Side-chain substitutions in an antibody Fv directed at murein peptide ligase

The target is murein peptide ligase (UDP-N-acetylmuramate:L-alanyl-gamma-D-glutamyl-meso-diaminopimelate ligase) from Gammaproteobacteria.

Target sequence: MHIHILGICGTFMGSLAILARAKGHKVTGSDANVYPPMSTLLENQGIELIEGYDPQQLEPAPDMVIIGNAMTRGNPCVEAVLEKGLPYTSGHNVT

Starting Fv, with VH and VL each numbered sequentially: VH: EVQLVQSGAEVKKPGESLKISCKGSGYSDTHQAIGWVRQMPGKGLEWMGYIYFHGGRTRYSEKFKVQVTISADKSISTAYLQWSSLKASDTAMYYCARRPPPVRSGTGYAVWGQGTLVTVSS VL: DIVMTQTPLSLSVTPGQPASISCRSSQSLTYTDGKSELHWYLQKPGQSPQLLIYEASNRASGVPDRFSGSGSGTDFTLKISRVEAEDVGVYYCMQDYGTLATFGQGTKVEIK

A model of the two together, with the target as the first chain:
């Protein structure tokens, strides 16, 4: 299953990403800033990272989008998820 | 049509610097990674690293991460491979290749440049 | 790094005969949905590498159906059902399952 995580470099989202990868899912994600030590940890686990929230990163659609707890309405990727009706969940109540 | 066009062959001496280029066309600049591959004379392919165009973020094979610098100028759709001080052992063919962004990846490196021959000799 | 091991390293084939190339990875390249990040390339003499097979079994555009790929996990195979003169060159498997891609050593295919 392809899981894409918005806000992936946070400690909670990063840990979730590593767990999903260990279960054999394809894991990708993005953050406003991609920085060590979390970026190094994620990449060492085979998780490819995108800097920024260009909504084209959701094409083709992943099987599931996880919206990080700091993500808000107005974020281009969050808006694209809602507008396109992509499958999503959050670590916190995004809605 | 997606194309990658590399700069011409280079003949250099040990200790000289060099920057070779890979210019892309026929695709959107927003969702690409350009990888660099070395092929020493008579040897196999070696993946060196990549640059993700829209953040400038690079990732290197451990073997190459202190040997070369990968960079890009997204305004002209061009990636670069650069040495600060060439060695004779840098004599090789160098290819660039395009990989789609992670969320669009399914084909690996599907489009390749024609190669740039670098000869380093005293 | 994920190590890719090809066998054989060299293969001499009579025209019209089949050929088979094995590629083994040091860890699984296969996601839970069955997709594998294992690709096959051909480098003909004097040319750039070209994609033959992506995701273990899908032929790239324009690749003849005599080429087929199979396998999952750590074991992958490229088969040529009937080798032709234009098939000579070096065949490479490559993984991009990790963010650090790696190639196999290559298998040189010659006509005998």

All structures and changes in binding described here are computed predictions, not laboratory measurements.

1. The double substitution VH H31R/R57F is predicted to be severely damaging. In the starting Fv, which serves as the parent sequence, VH His31 in CDR-H1 rests against target Asp54. VH Arg57 in CDR-H2 lies against target Val34 and Leu49, forms a salt bridge with Glu43 and hydrogen bonds to the Leu49 backbone. Phenylalanine can make neither polar interaction, which may explain the loss. However, the variant has no reliably modelled binding position, and the effects of its substitutions cannot be separated. The parent sequence is retained.

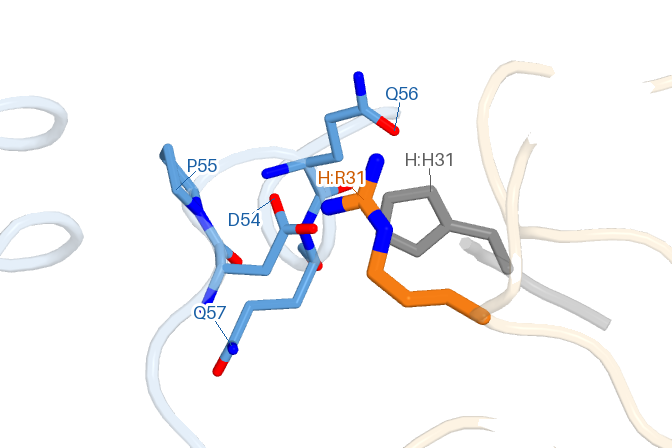
VH H31R overlaid on the parent pose near target Asp54 and Gln56, with the old side chain gray, the new one orange and target residues blue. Each close-up shows one of several predicted models, with close polar atoms joined by dashes; the discussion ignores those that don't recur across predictions.

2. The variant VH S28A/VL Y31W is also predicted to be strongly damaging. VH Ser28 has no consistent contact with the target, whereas VL Tyr31 in CDR-L1 sits against target His25 and Lys26. Enlarging the ring that touches the target is the likelier cause, although this pair alone cannot establish that, and the variant's placement is too uncertain to interpret.

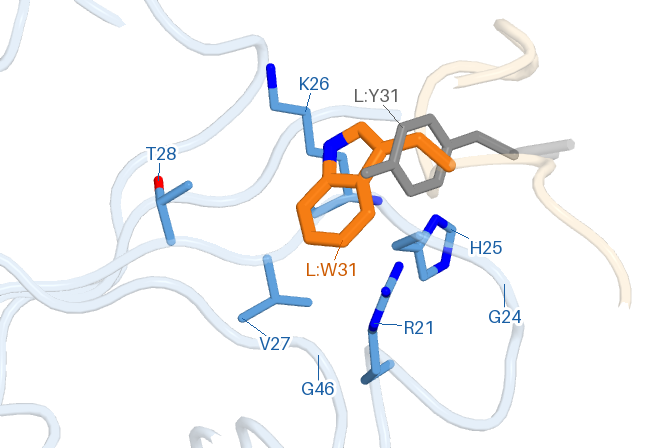
VL Y31W overlaid on the parent pose, with target Arg21, His25 and Lys26.

3. Combining VH Y50G/R59H in CDR-H2 is predicted to be highly damaging. VH Tyr50 only grazes target Glu43, but VH Arg59 packs against it, pairs with its charge and hydrogen bonds to target Asn44. Histidine is shorter than arginine and mostly neutral, while glycine removes a ring that may support the loop. Either change could be responsible, and no dependable complex emerges to distinguish them.

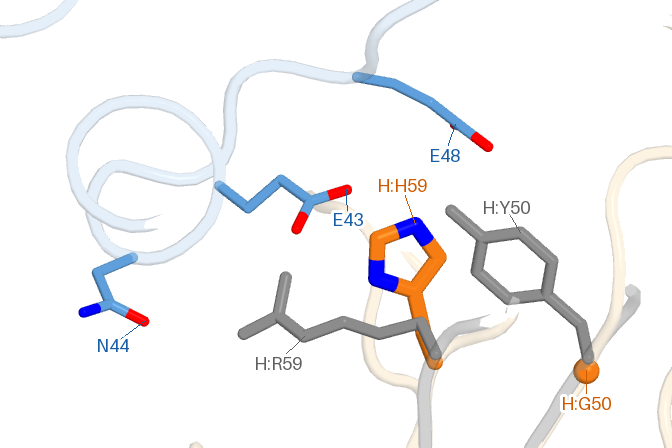
VH Y50G/R59H on the parent pose, beside target Glu43, Asn44 and Glu48.

4. The single substitution VH G55H is predicted to be severely damaging. VH Gly55 makes only glancing contact with target Glu51, yet with histidine here the Fv cannot be placed with confidence. Glycine fits tight spaces and adopts backbone angles unfavorable to other residues, so CDR-H2 may need it for either reason.

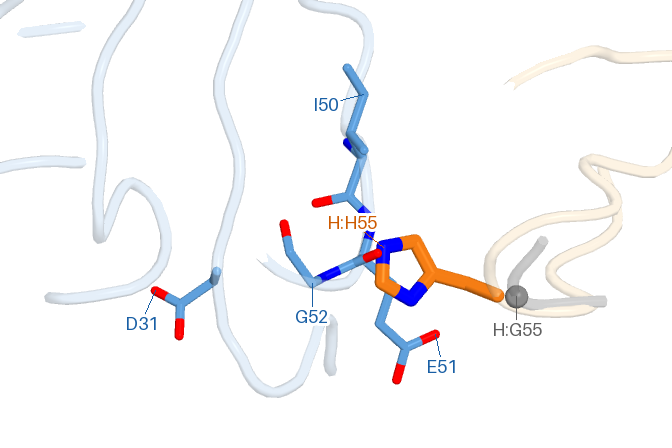
VH G55H on the parent pose, near target Ile50, Glu51 and Gly52.

5. On its own, VL Y31W is predicted to be strongly damaging. The packing of VL Tyr31 against target His25 and Lys26 gives way to an uncertain binding arrangement. This substitution is therefore sufficient to account for variant 2, though VH S28A remains untested alone. Tryptophan keeps the aromatic character, so the site seems to depend on tyrosine's particular size, its hydroxyl group or both.

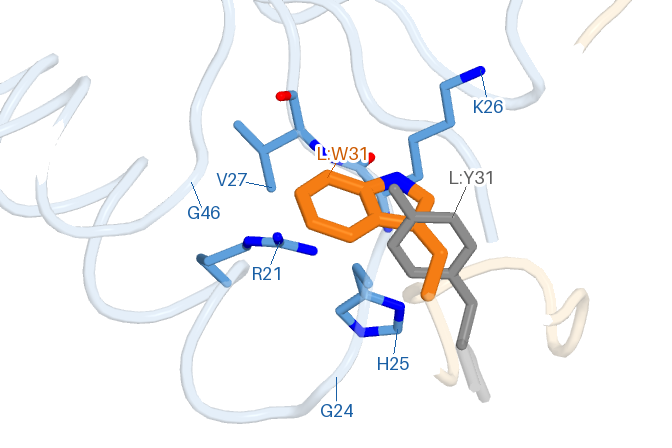
VL Y31W on the parent pose, alongside target Arg21, Gly24, His25 and Lys26.

6. In CDR-L3, VL T99L is predicted to be highly advantageous. VL Thr99 hydrogen bonds to the backbone of target Glu43 and touches Gly46. Leucine gives up that bond but spreads across target Glu43, Gly46 and Glu48. Even glutamate has nonpolar methylene groups, and covering more of this surface plausibly outweighs the lost bond. Other contacts shift too: VH Tyr52 meets target Glu48 and VL Tyr31 gains a hydrogen bond to target Arg21, while VL Tyr97 loses its side-chain bond to that arginine and VH Arg59 loses its salt bridge. This variant becomes the parent sequence.

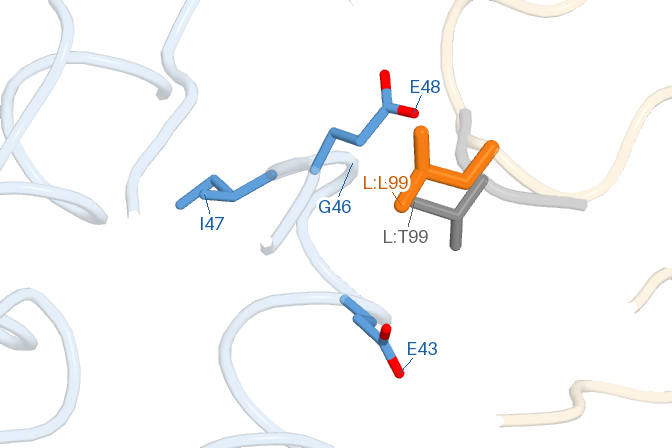
VL T99L with target Glu43, Gly46, Ile47 and Glu48.

7. At the adjacent position, VL G98D is predicted to be severely damaging. VL Gly98 lies just within reach of target Arg21 and Gly46. Although aspartate could in principle pair with the arginine, the variant yields no trustworthy complex. In this background, the loop may have difficulty accommodating a side chain.

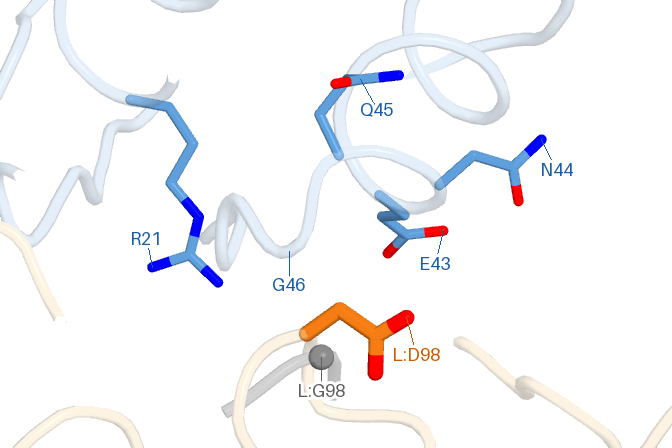
VL G98D overlaid on the parent pose, near target Arg21, Glu43 and Gly46.

8. The pair VH R57A/VL Y31V is predicted to be very damaging. Alanine cannot reproduce the salt bridge from VH Arg57 to target Glu43 or its hydrogen bond to the Leu49 backbone. Valine lacks both the ring that VL Tyr31 lays against target His25 and Lys26 and the hydroxyl it offers to Arg21. Both changes remove useful chemistry, but the variant's position is uncertain and neither can be singled out.

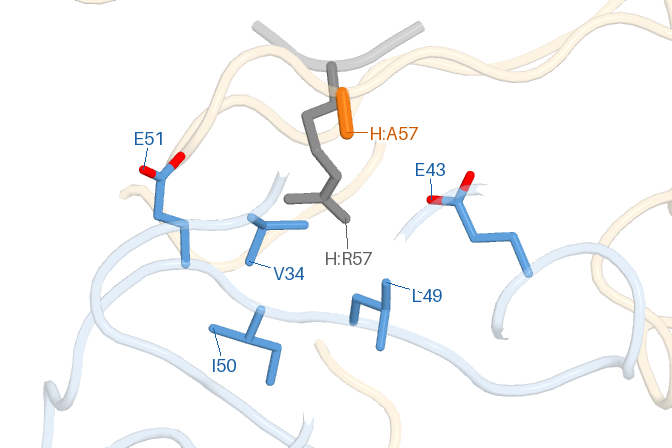
VH R57A with target Val34, Glu43 and Leu49.

9. Shortening an acidic side chain by VL E37D is predicted to be tolerated, with essentially no net change. VL Glu37 only brushes target Lys26, and aspartate makes no lasting contact. VH Arg59 regains its salt bridge, the side-chain hydrogen bond to target Arg21 passes from VL Tyr31 to VL Tyr97, and VH Val103 leaves target Pro60. These exchanges appear to balance, and the substitution is not carried forward.

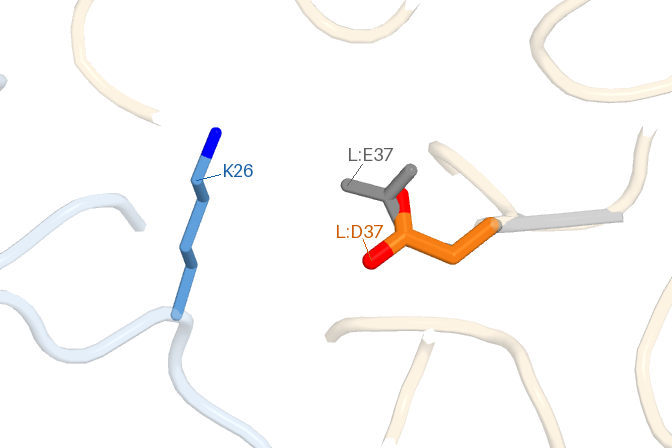
VL E37D with target Lys26.

10. In CDR-H1, VH A33P is predicted to be advantageous. VH Ala33 has no stable target contact, and proline only just reaches target Glu48. The benefit is thus probably indirect, perhaps arising from proline's restriction of the backbone. VH His31 gains contact with target Gln56, VL Asp33 meets target Met1, and VL Tyr97 recovers its side-chain bond to target Arg21, while VH Pro102 and Val103 give up some packing. VH A33P joins VL T99L in the parent sequence.

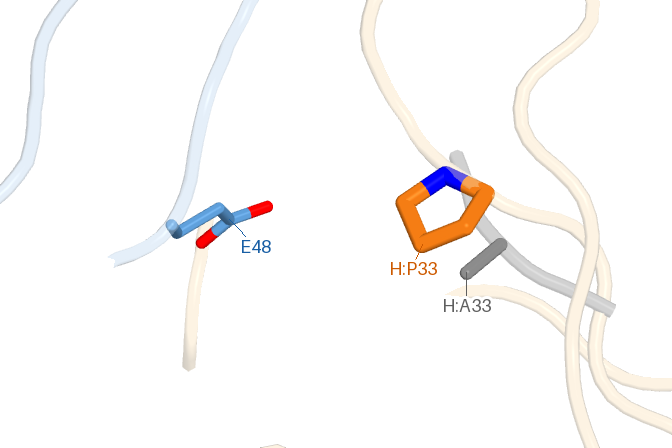
VH A33P with target Glu48.

11. The substitution VL Y97D is predicted to be damaging. VL Tyr97 lies against target Arg21 and hydrogen bonds to it through both backbone and side chain. Aspartate replaces these interactions with a salt bridge. Although CDR-L1 gains some packing, VL Leu99 loses contact with target Glu43 and Gly46, and VH Tyr52 loses a hydrogen bond to target Glu48. The new charge pair apparently cannot make up for the ring, and tyrosine stays.

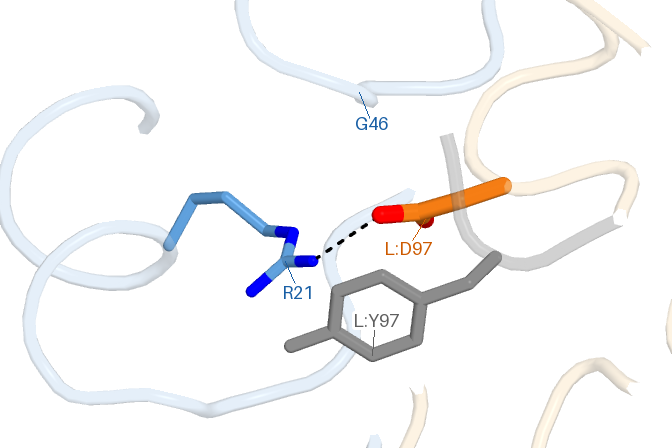
VL Y97D with target Arg21 and Gly46.

12. Repeated in the parent sequence containing VH Pro33, VL G98D is again predicted to be strongly damaging. Aspartate makes the same marginal contacts as glycine, with target Arg21, Glu43 and Gly46, and forms no salt bridge. The only contact lost is between VH His31 and target Gln56, which does not explain so large an effect.

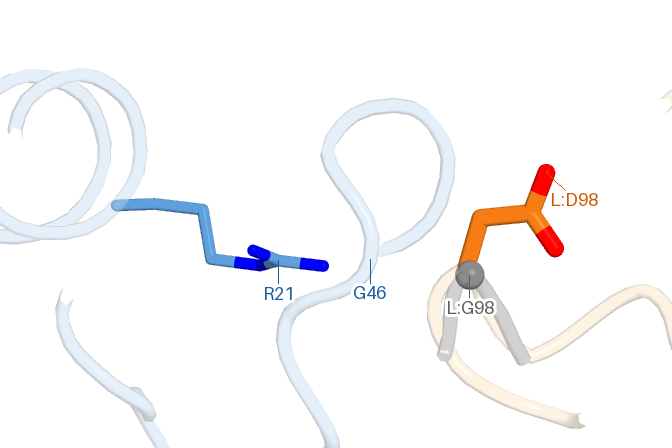
VL G98D with target Arg21 and Gly46.

13. The CDR-L1 variant VL D33K/E37M is predicted to be severely damaging. VL Asp33 touches target Met1 and sits near the like charge of Asp63, so lysine might relieve a repulsion. In the current parent sequence, however, VL Glu37 forms a salt bridge with target Lys26, which methionine cannot keep. The variant has no well-defined binding position, and the effect of the charge reversal alone remains unknown.

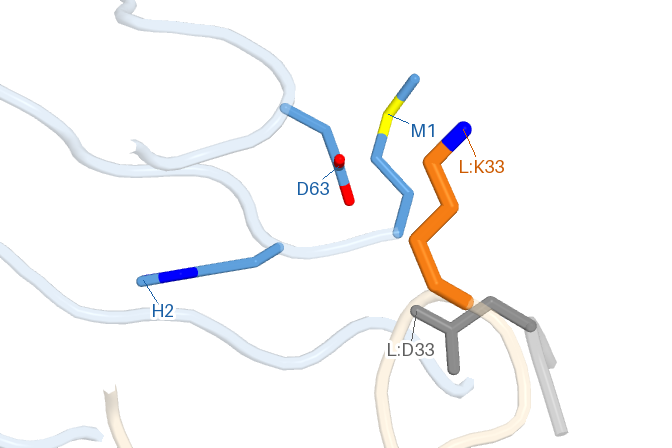
VL D33K overlaid on the parent pose, near target Met1, His2 and Asp63.

14. In CDR-L3, VL A101L is predicted to be highly damaging. VL Ala101 has no regular contact with the target. With leucine, the Fv is modelled in a different pose, where the new side chain lightly touches target Arg73. Added bulk may alter the loop's shape, showing how a residue outside the interface could influence it. The parent sequence is unchanged.

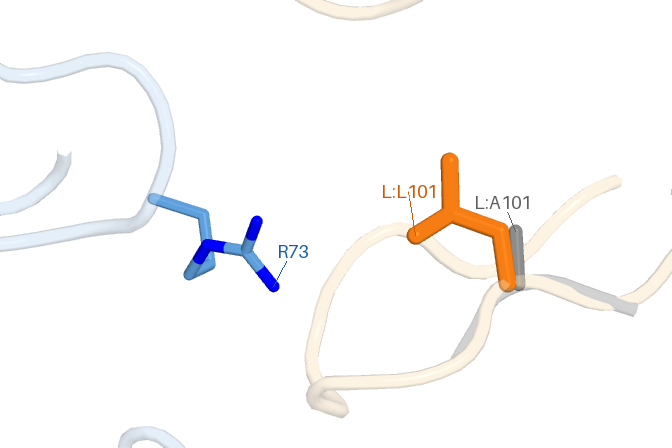
VL A101L near target Arg73, with the parent overlaid on the variant's pose.

15. Together, VL G98D/A101L are predicted to be advantageous. VL Asp98, like the glycine it replaces, only skims target Arg21 and Gly46, and VL Leu101 has no steady contact. The gains appear in CDR-H3, where VH Arg104 now lies against target Ile50 and hydrogen bonds to the backbones of Gln57 and Pro60. Meanwhile, VH His31 leaves target Gln56 and VL Tyr97 loses its side-chain bond to target Arg21. Each substitution alone is predicted to be strongly damaging in this same background, so the benefit belongs to the pair. They may reshape CDR-L3 in compensating ways, but their own contacts do not reveal how. Both enter the parent sequence.

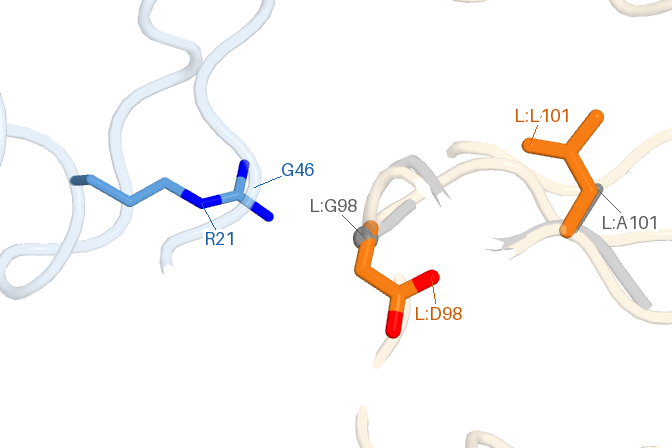
VL G98D/A101L with target Arg21 and Gly46.

16. In this new background, VL Y97D is once more predicted to be damaging. Aspartate keeps the backbone hydrogen bond to target Arg21 and adds a salt bridge. The ring's packing disappears, however, as does the bond from VL Tyr31 to the same arginine. As in variant 11, aromatic contact seems to suit this position better than a complementary charge, and the substitution is not kept.

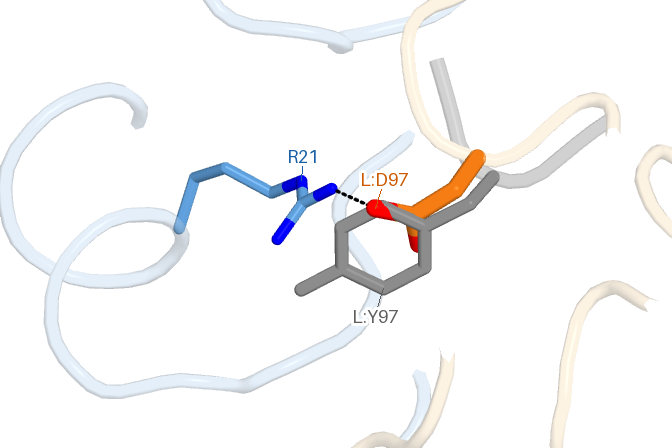
VL Y97D with target Arg21.

The best design overall is variant 15, which carries VH A33P and VL G98D/T99L/A101L. Its predicted binding is far better than that of the starting Fv, and its interface is modelled with confidence.

Final sequence: VH: EVQLVQSGAEVKKPGESLKISCKGSGYSDTHQPIGWVRQMPGKGLEWMGYIYFHGGRTRYSEKFKVQVTISADKSISTAYLQWSSLKASDTAMYYCARRPPPVRSGTGYAVWGQGTLVTVSS VL: DIVMTQTPLSLSVTPGQPASISCRSSQSLTYTDGKSELHWYLQKPGQSPQLLIYEASNRASGVPDRFSGSGSGTDFTLKISRVEAEDVGVYYCMQDYDLLLTFGQGTKVEIK

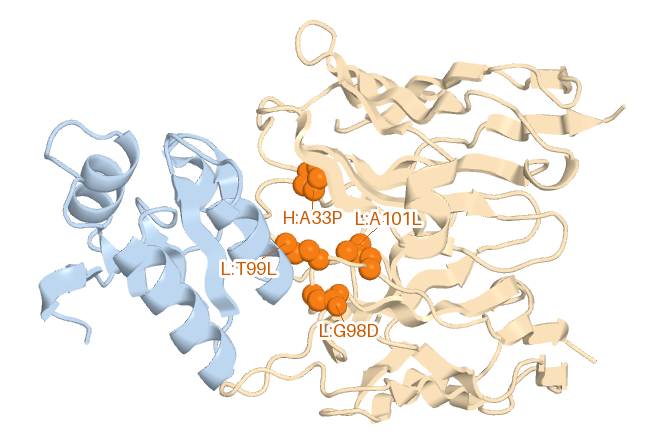
The final complex, with the target pale blue, the Fv pale orange and the side chains that differ from the start as orange spheres.

The predictions favor a binder that meets the target's acidic residues with long basic side chains and hydrogen-bond donors. VH Arg57 and Arg59 engage target Glu43, VH Arg99 and Tyr52 engage target Glu48, and VH His31 bonds to target Asp54. VH Arg104 adds bonds to the target backbone at Gln57, Glu59 and Pro60. These roles rest mainly on modelled contacts, since none of these positions is substituted alone.

On VL, the predictions favor tyrosines at 31 and 97 around target Arg21, and leucine at 99 to cover target Glu43 and Gly46 through Glu48. VL Thr32 supplies hydrogen bonds to target Gly24 and His25, and VL Glu37 offers an acidic partner to target Lys26. Positions with little direct contact matter as well, with proline favored at VH 33, glycine at VH 55, and VL Asp98 and Leu101 only as a pair. The changes to avoid are either half of that pair alone, tryptophan at VL 31, aspartate at VL 97, histidine at VH 55 and, less certainly, removal of the CDR-H2 arginines.